# A nanobody against a DUF1573 domain-containing protein

Target, a DUF1573 domain-containing protein from Flavobacteriaceae: MKTYISIIIFMLAGLGTITAQNAAKFEFKAEVIDYGDIQKGSDGTQIFTFKNIGDSPLIIENVYSSCGCTVPTWTKSAVAPGKSGEIKVKYDTDIVGPIRRTITIYSNADESPKAIKIKGRVMEPIN

Starting nanobody (VHH): QVQLQESGGGLVQAGGSLRLSCAASGNISSILMGGWYRQAPGKEREFVASITGSGRTVYADSVKGRFTISRDNAKNTVYLQMNSLKPEDTAVYYCAVLAVLRGAPIPEGRYWGQGTQVTVSS

Folding the sequences together gives this model.
Amino acid sequence: MKTYISIIIFMLAGLGTITAQNAAKFEFKAEVIDYGDIQKGSDGTQIFTFKNIGDSPLIIENVYSSCGCTVPTWTKSAVAPGKSGEIKVKYDTDIVGPIRRTITIYSNADESPKAIKIKGRVMEPIN
Amino acid sequence: QVQLQESGGGLVQAGGSLRLSCAASGNISSILMGGWYRQAPGKEREFVASITGSGRTVYADSVKGRFTISRDNAKNTVYLQMNSLKPEDTAVYYCAVLAVLRGAPIPEGRYWGQGTQVTVSS
Repeated sequence: MKTYISIIIFMLAGLGTITAQNAAKFEFKAEVIDYGDIQKGSDGTQIFTFKNIGDSPLIIENVYSSCGCTVPTWTKSAVAPGKSGEIKVKYDTDIVGPIRRTITIYSNADESPKAIKIKGRVMEPIN
Repeated sequence: QVQLQESGGGLVQAGGSLRLSCAASGNISSILMGGWYRQAPGKEREFVASITGSGRTVYADSVKGRFTISRDNAKNTVYLQMNSLKPEDTAVYYCAVLAVLRGAPIPEGRYWGQGTQVTVSS
């Protein structure tokens, strides 16, 4: 039991993240963007900027959001080592209340899937 | 819930060719992204190649022009054609896929094969 737990813990420590040489690698300027308190109907656009700090071209296959209220778009071309790309998200600010969403990135990077987040609050209109 | 079965490894002379296959089975709807990695004795695992759902490919510099990644979506299978093999290509080759599971609205993670040995003799 103890020996298997140690082996399993070592093997499981790499789940979700693979350390590989020559891999593409994300470096985000920020992995969480806070809208703060915003007005209903305001511009819900936020931009996540990242650099490829790996040794191979980085290509994003797809980006998913936790609901249809958040629409992602992203750099479609391969991002060469040392170059930057973007993931743009548009939140539906007609939805009043808290913003708390996870955006999941699928790529050839060492960490895939990769999670980034938005938070904030859409304020109730004042009569 | 997804099993990857690698095949096609073996012993080959320098300058030769091998074709690796990675068949995905189980609770899989489709392969979102396929990839190949390798690990030589005493070294860290390194990236070899990847392929997107639309068929776009990226390669490590050490294999570009010699290796070709491809996929057969009907068979849920990813391939690695390895030409002009060199002794430094000797490694255990691992398939990795980002898989869409049946009944899941989004892909849930990356799955790994058990590895297949490739040995390139001088």

The site combined strand residues of the target (Glu61, Tyr64, Tyr106 and Ser107) with loop residues, among them Gln21 to Ala23, Pro57, Ile59, Asn108 and Ala109. In the starting model, the binder's CDR1 lay against target Glu61, CDR2 covered Ile59, CDR3 met the two tyrosines, and the framework touched the region around Gln21. Numbering runs sequentially along each chain and follows no antibody scheme.

All structures and binding effects described here were computed, and none was measured. At each step, a script changed the best design so far, called the incumbent, and the variant was compared with it.

## The contacts around target Ile59 and Ser107

Step 1 combined p.Val58Phe in CDR2 with p.Arg110Gly in CDR3. Basically, the pair pushed predicted binding far downward. Binder Val58 had rested on target Pro57 and Ile59, while binder Arg110 had hydrogen-bonded to the target backbone at Ser107 and Ala109. The variant could not be placed reliably on the target. Phenylalanine may have crowded a small hydrophobic contact, and glycine has no side chain to supply the arginine's bonds, but the two effects could not be separated.

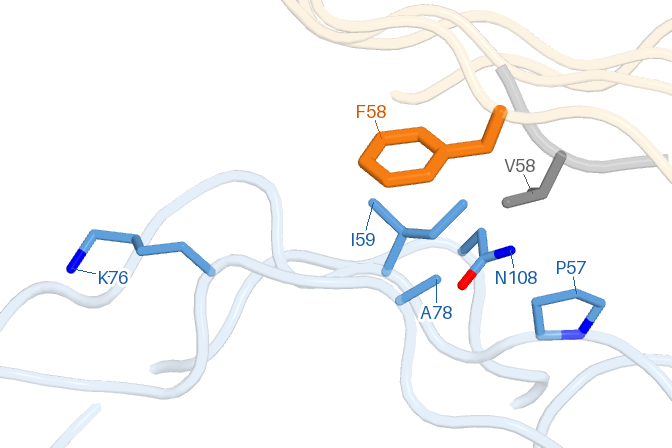
Binder p.Val58Phe near target Pro57, Ile59 and Asn108, with the old side chain in gray, the new one in orange and target residues in blue. Here and below, any dashes link polar atoms that lie close in one sampled model; the text follows the consensus of the predictions, so the two can differ.

Step 2 made p.Thr52Ile in CDR2. Predicted binding after this change was much weaker. Binder Thr52 had packed against target Ile59, and with isoleucine no dependable complex emerged. A more hydrophobic residue might seem a good partner for Ile59, so the result suggested that threonine's smaller size or its hydroxyl mattered here.

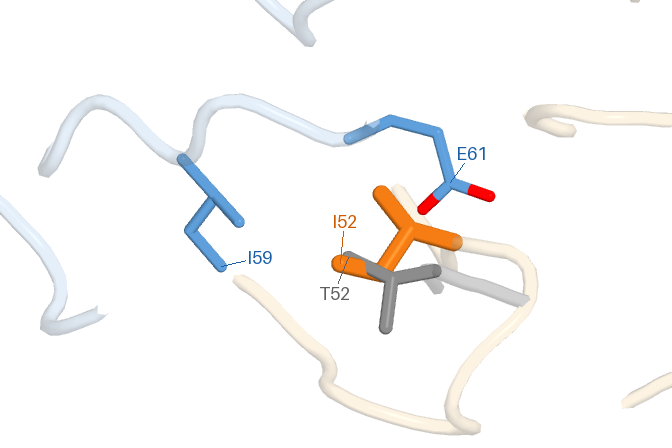
Binder p.Thr52Ile beside target Ile59 and Glu61.

## Binder Met33 and Pro107

Step 3 paired p.Met33Thr in CDR1 with p.Pro107Ala in CDR3. Upon these changes, the complex was predicted to form far less readily. Binder Met33 had touched target Glu61, Ser107 and Asn108. Binder Pro107 had lain against target Tyr64 and Tyr106, with a backbone hydrogen bond to the latter. The variant's position was uncertain, and either change could have been responsible, since both trimmed a side chain with several partners.

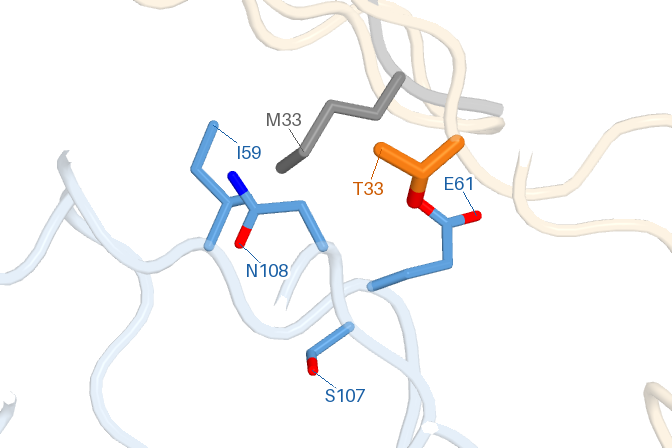
Binder p.Met33Thr among target Ile59, Glu61, Ser107 and Asn108.

Step 4 tried p.Met33Tyr alone. Basically, it drove computed binding steeply downward. The methionine's contacts with target Glu61, Ser107 and Asn108 gave way to no trustworthy arrangement. Methionine is slender and can bend between neighbors, which a rigid aromatic ring probably could not do in this space.

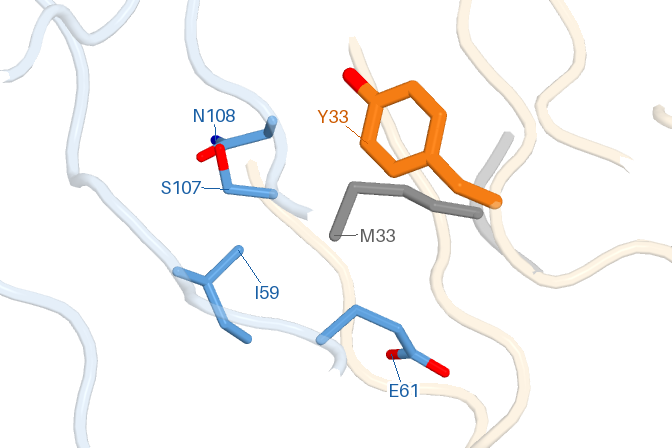
Binder p.Met33Tyr with target Ile59, Glu61, Ser107 and Asn108.

Step 5 brought together p.Tyr59Thr in CDR2 and p.Pro107Ser. Binding after the two changes was expected to be far weaker. Binder Tyr59 had only grazed target Ser56 and Pro57, whereas Pro107 had engaged both target tyrosines. The model gave no credible placement. Losing the proline seemed the likelier cause, although the change at binder position 59 could not be excluded.

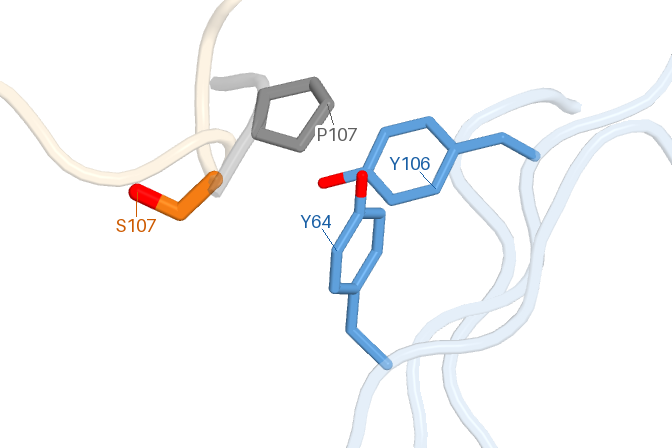
Binder p.Pro107Ser near target Tyr64 and Tyr106, with the variant laid onto the earlier design's pose.

Step 6 tested p.Pro107His by itself. Upon this change, the modelled complex formed much less readily. Histidine yielded no reliable counterpart to the proline's packing on target Tyr64 and Tyr106. Proline fits well against aromatic faces and restricts its own backbone, which may have positioned the hydrogen bond to Tyr106. Alanine, serine and histidine all lack that constraint. The starting design remained the incumbent.

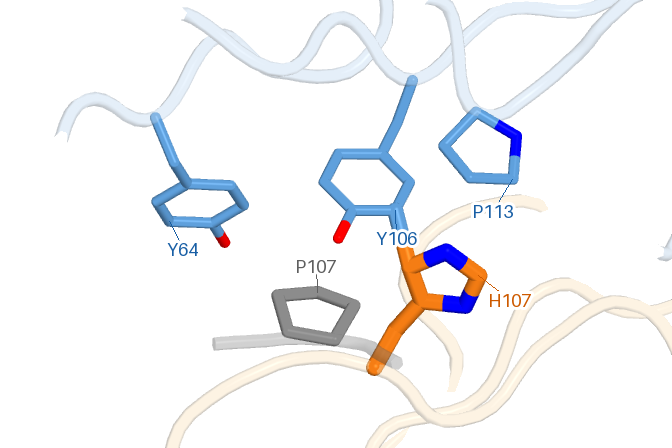
Binder p.Pro107His beside target Tyr64, Tyr106 and Pro113.

## CDR2 and Met33 along target Ile59 to Glu61

Step 7 introduced p.Gly53Ser in CDR2. Basically, this pushed predicted binding upward. Binder Gly53 had made a backbone hydrogen bond to target Glu61. Serine kept it and added a second through its side chain. A small hydroxyl is a natural partner for a carboxylate, which plausibly explained the gain.

Elsewhere, binder Phe47 gained a backbone hydrogen bond to target Asn22 and left Ala23, binder Glu46 lost its bond to Asn22, and binder Leu32 came away from target Tyr106. The variant became the incumbent.

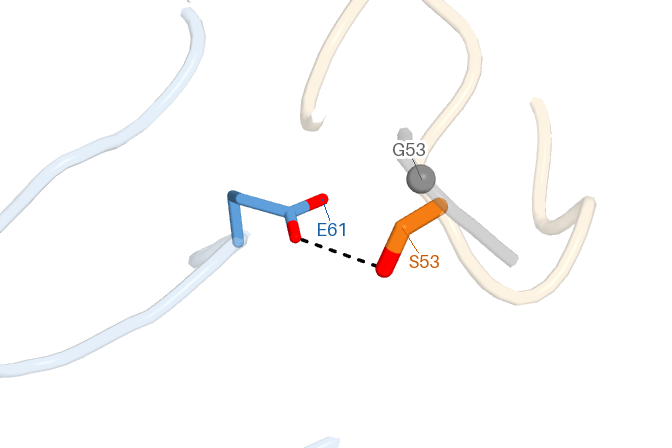
Binder p.Gly53Ser next to target Glu61.

Step 8 combined p.Met33Ile with p.Arg56Ile in CDR2. Computed binding after this pair was weaker. Binder Ile33 still touched target Glu61 and Ser107 but no longer reached Asn108. In the incumbent, binder Arg56 had packed on target Ile59 and hydrogen-bonded to the backbone of Ile60 and Lys76, and isoleucine retained only the packing. Binder Leu32 returned to target Tyr106, and the contacts at target Asn22 rearranged. Both changed positions had lost something, so this step alone could not assign the cost.

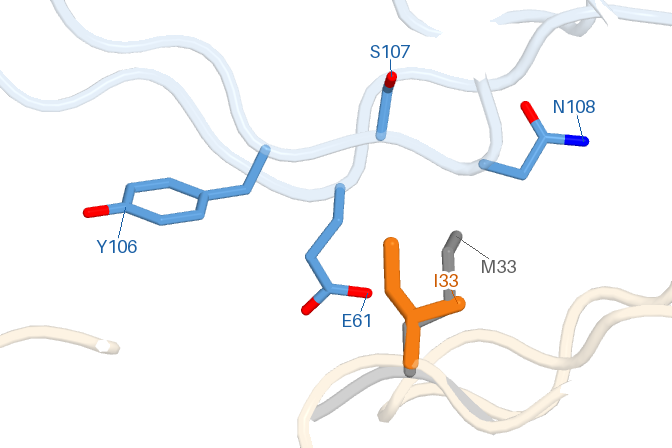
Binder p.Met33Ile near target Glu61, Tyr106, Ser107 and Asn108, with the old binder laid onto the new pose.

Step 9 made p.Ser53Pro and p.Arg56Leu. Upon these changes, the complex was expected to form far less readily. Binder Ser53 had held target Glu61 with its side chain and backbone, and Arg56 had contacted target Ile59, Ile60 and Lys76. No convincing complex was obtained. Proline has neither a hydroxyl nor a backbone NH to offer a carboxylate, which made it a reasonable suspect, but leucine's share was unknown.

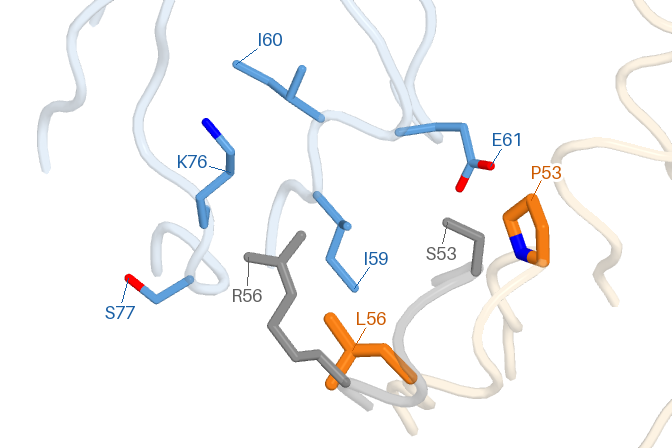
Binder p.Ser53Pro and p.Arg56Leu with target Ile59, Ile60, Glu61, Lys76 and Ser77.

Step 10 joined p.Met33Phe to the reversion p.Ser53Gly. Basically, they sent modelled binding far downward, leaving the binder without a well-defined position. The reversion removed the hydroxyl that had bonded to target Glu61. However, the starting design had been placed on the target with glycine there, so suspicion also fell on the ring replacing Met33 beside target Glu61, Ser107 and Asn108.

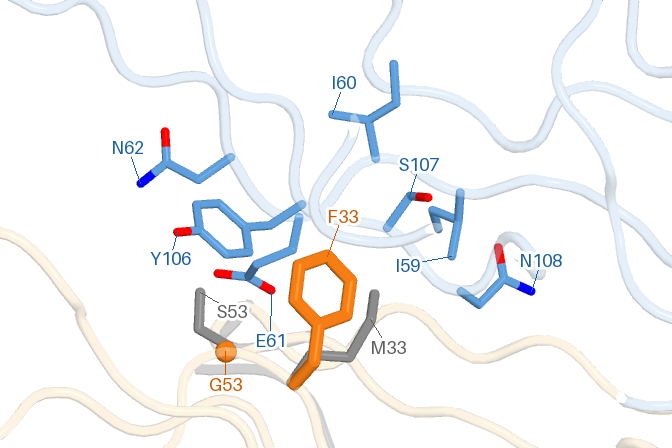
Binder p.Met33Phe and p.Ser53Gly near target Ile59, Glu61, Ser107 and Asn108, with the variant laid onto the earlier design's pose.

Step 11 applied p.Arg56Ile alone. Predicted binding after this change was stronger. Binder Ile56 kept the packing on target Ile59 and gave up the arginine's bonds to the Ile60 and Lys76 backbone. Binder Arg110 and Trp112 also picked up contacts with target Ile18. A compact hydrophobic side chain may have suited Ile59 better than a long, charged one, though the contacts did not fully explain the gain.

This result pointed to p.Met33Ile as the liability in step 8. The design carrying Ser53 and Ile56 became the incumbent.

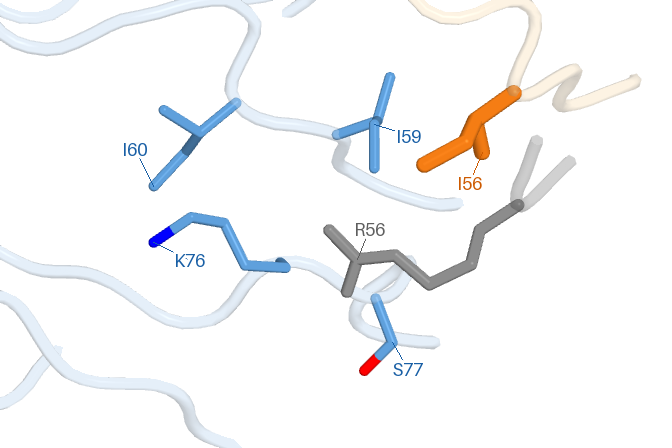
Binder p.Arg56Ile beside target Ile59, Ile60, Lys76 and Ser77.

## CDR1 and the surface around target Tyr106

Step 12 paired p.Leu32Trp in CDR1 with p.Ile56Val. Upon these changes, the predicted complex formed much less readily. Binder Leu32 had touched only target Glu61, and tryptophan extended to Asn62 and Tyr106 as well. The shorter Val56, however, had no consistent contact with the target.

Binder Met33 gained target Ile59 and binder Ile106 gained target Tyr106, but binder Pro107 left target Tyr64, and the Ile18 contacts disappeared. The bulky ring may have displaced the binder, or valine may have been too short. Either way, the added contacts did not compensate.

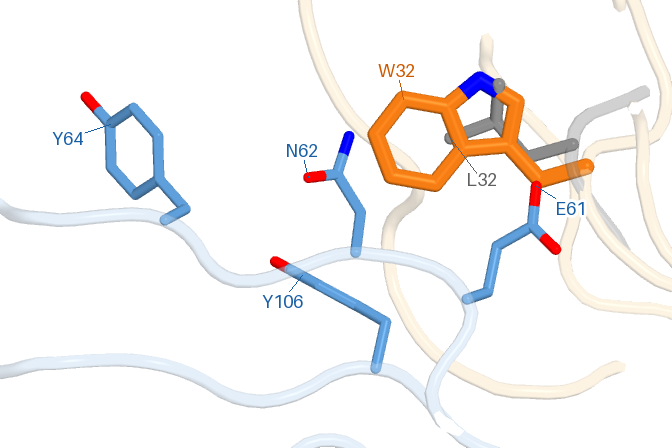
Binder p.Leu32Trp among target Glu61, Asn62, Tyr64 and Tyr106.

Step 13 isolated p.Met33Phe. Basically, it pushed expected binding sharply downward. Even with Ser53 present, no reliable fit replaced the methionine's contacts with target Glu61, Ser107 and Asn108. Together with the tyrosine, isoleucine and threonine variants, this suggested that the position needed a long, flexible, unbranched side chain.

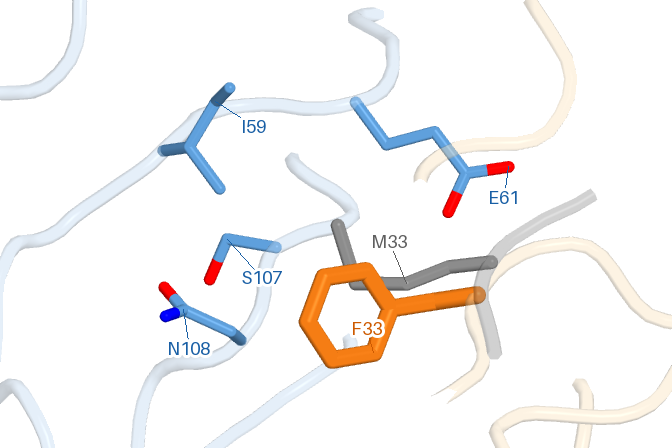
Binder p.Met33Phe with target Ile59, Glu61, Ser107 and Asn108.

Step 14 combined p.Gly34Ala in CDR1 with p.Leu98Phe in CDR3. Binding after the pair was predicted to be stronger. Binder Phe98 kept the leucine's contact with target Tyr106 and also reached target Ser112. Neither glycine nor alanine at binder position 34 touched the target consistently. Binder Met33 gained packing on target Ile59 and a backbone hydrogen bond to Glu61, while binder Phe47 traded its bond to target Asn22 for contact with Ala23.

The larger ring may have covered the surface beside Tyr106 more fully, and alanine may have steadied the backbone next to Met33. Neither was tested alone, and both passed into the incumbent.

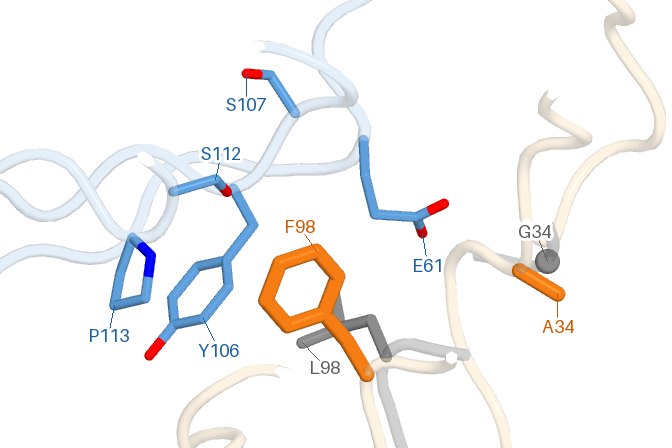
Binder p.Leu98Phe and p.Gly34Ala near target Glu61, Tyr106, Ser107, Ser112 and Pro113.

Step 15 made p.Leu32Tyr. Upon this change, the computed complex formed far less readily. Binder Leu32 had packed against target Glu61, and the tyrosine variant could not be positioned with confidence. As with the tryptophan variant, a large aromatic side chain here may have disturbed the surrounding fit. The incumbent stayed in place.

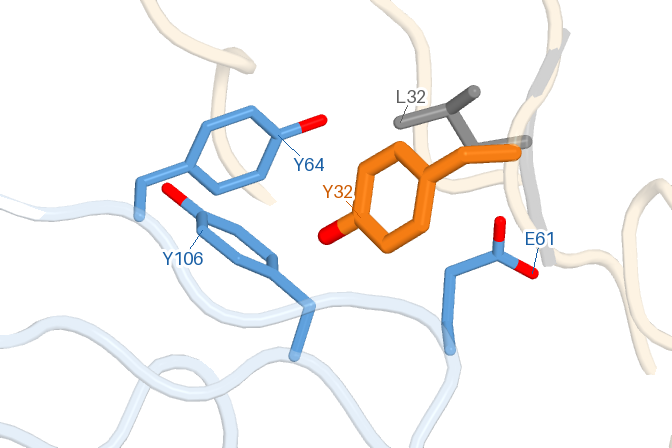
Binder p.Leu32Tyr near target Glu61, Tyr64 and Tyr106, with the variant laid onto the earlier design's pose.

## The interface as a whole

The best design came from step 14 and carried p.Gly34Ala, p.Gly53Ser, p.Arg56Ile and p.Leu98Phe. Its predicted binding was far better than that of the starting design, and its interface was modelled with confidence.

Final nanobody: QVQLQESGGGLVQAGGSLRLSCAASGNISSILMAGWYRQAPGKEREFVASITSSGITVYADSVKGRFTISRDNAKNTVYLQMNSLKPEDTAVYYCAVFAVLRGAPIPEGRYWGQGTQVTVSS

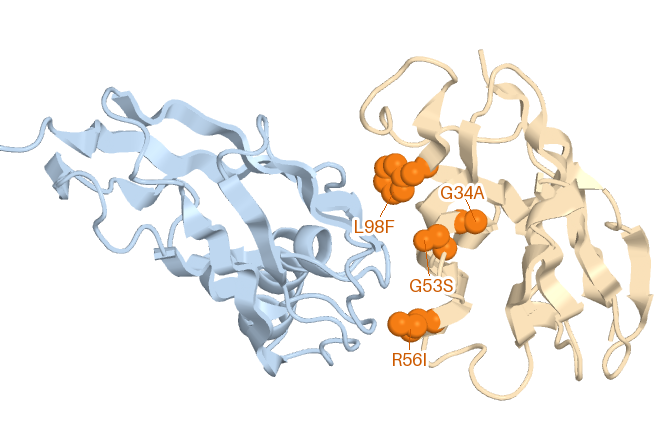
The whole final complex, with the target in pale blue, the binder in pale orange and the side chains that differ from the start as orange spheres.

Around target Ile59 and Glu61, the predictions favored closely fitted side chains. Binder Thr52, Ile56 and Val58 covered Ile59, and a small hydrogen-bond donor, Ser53, met Glu61. Leucine was preferred at binder position 32, and flexible Met33 spanned target Ile59, Glu61, Ser107 and Asn108.

At the target's tyrosines, the predictions favored rings: binder Pro107 against Tyr64 and Tyr106, and Phe98, accompanied by Ala34, against Tyr106 and Ser112. Binder Ile106 also packed on Tyr64, Arg110 bonded to the target backbone at Ser107 and Ala109, and framework Glu46 and Phe47 met target Gln21. None of these supporting residues was tested alone.

The predictions argued against aromatic side chains at binder positions 32 and 33, a branched one at 33, isoleucine at 52, and replacing Pro107. Proline at 53, leucine or valine at 56, phenylalanine at 58, threonine at 59 and glycine at 110 appeared only in unfavorable pairs, so the case against each was less certain.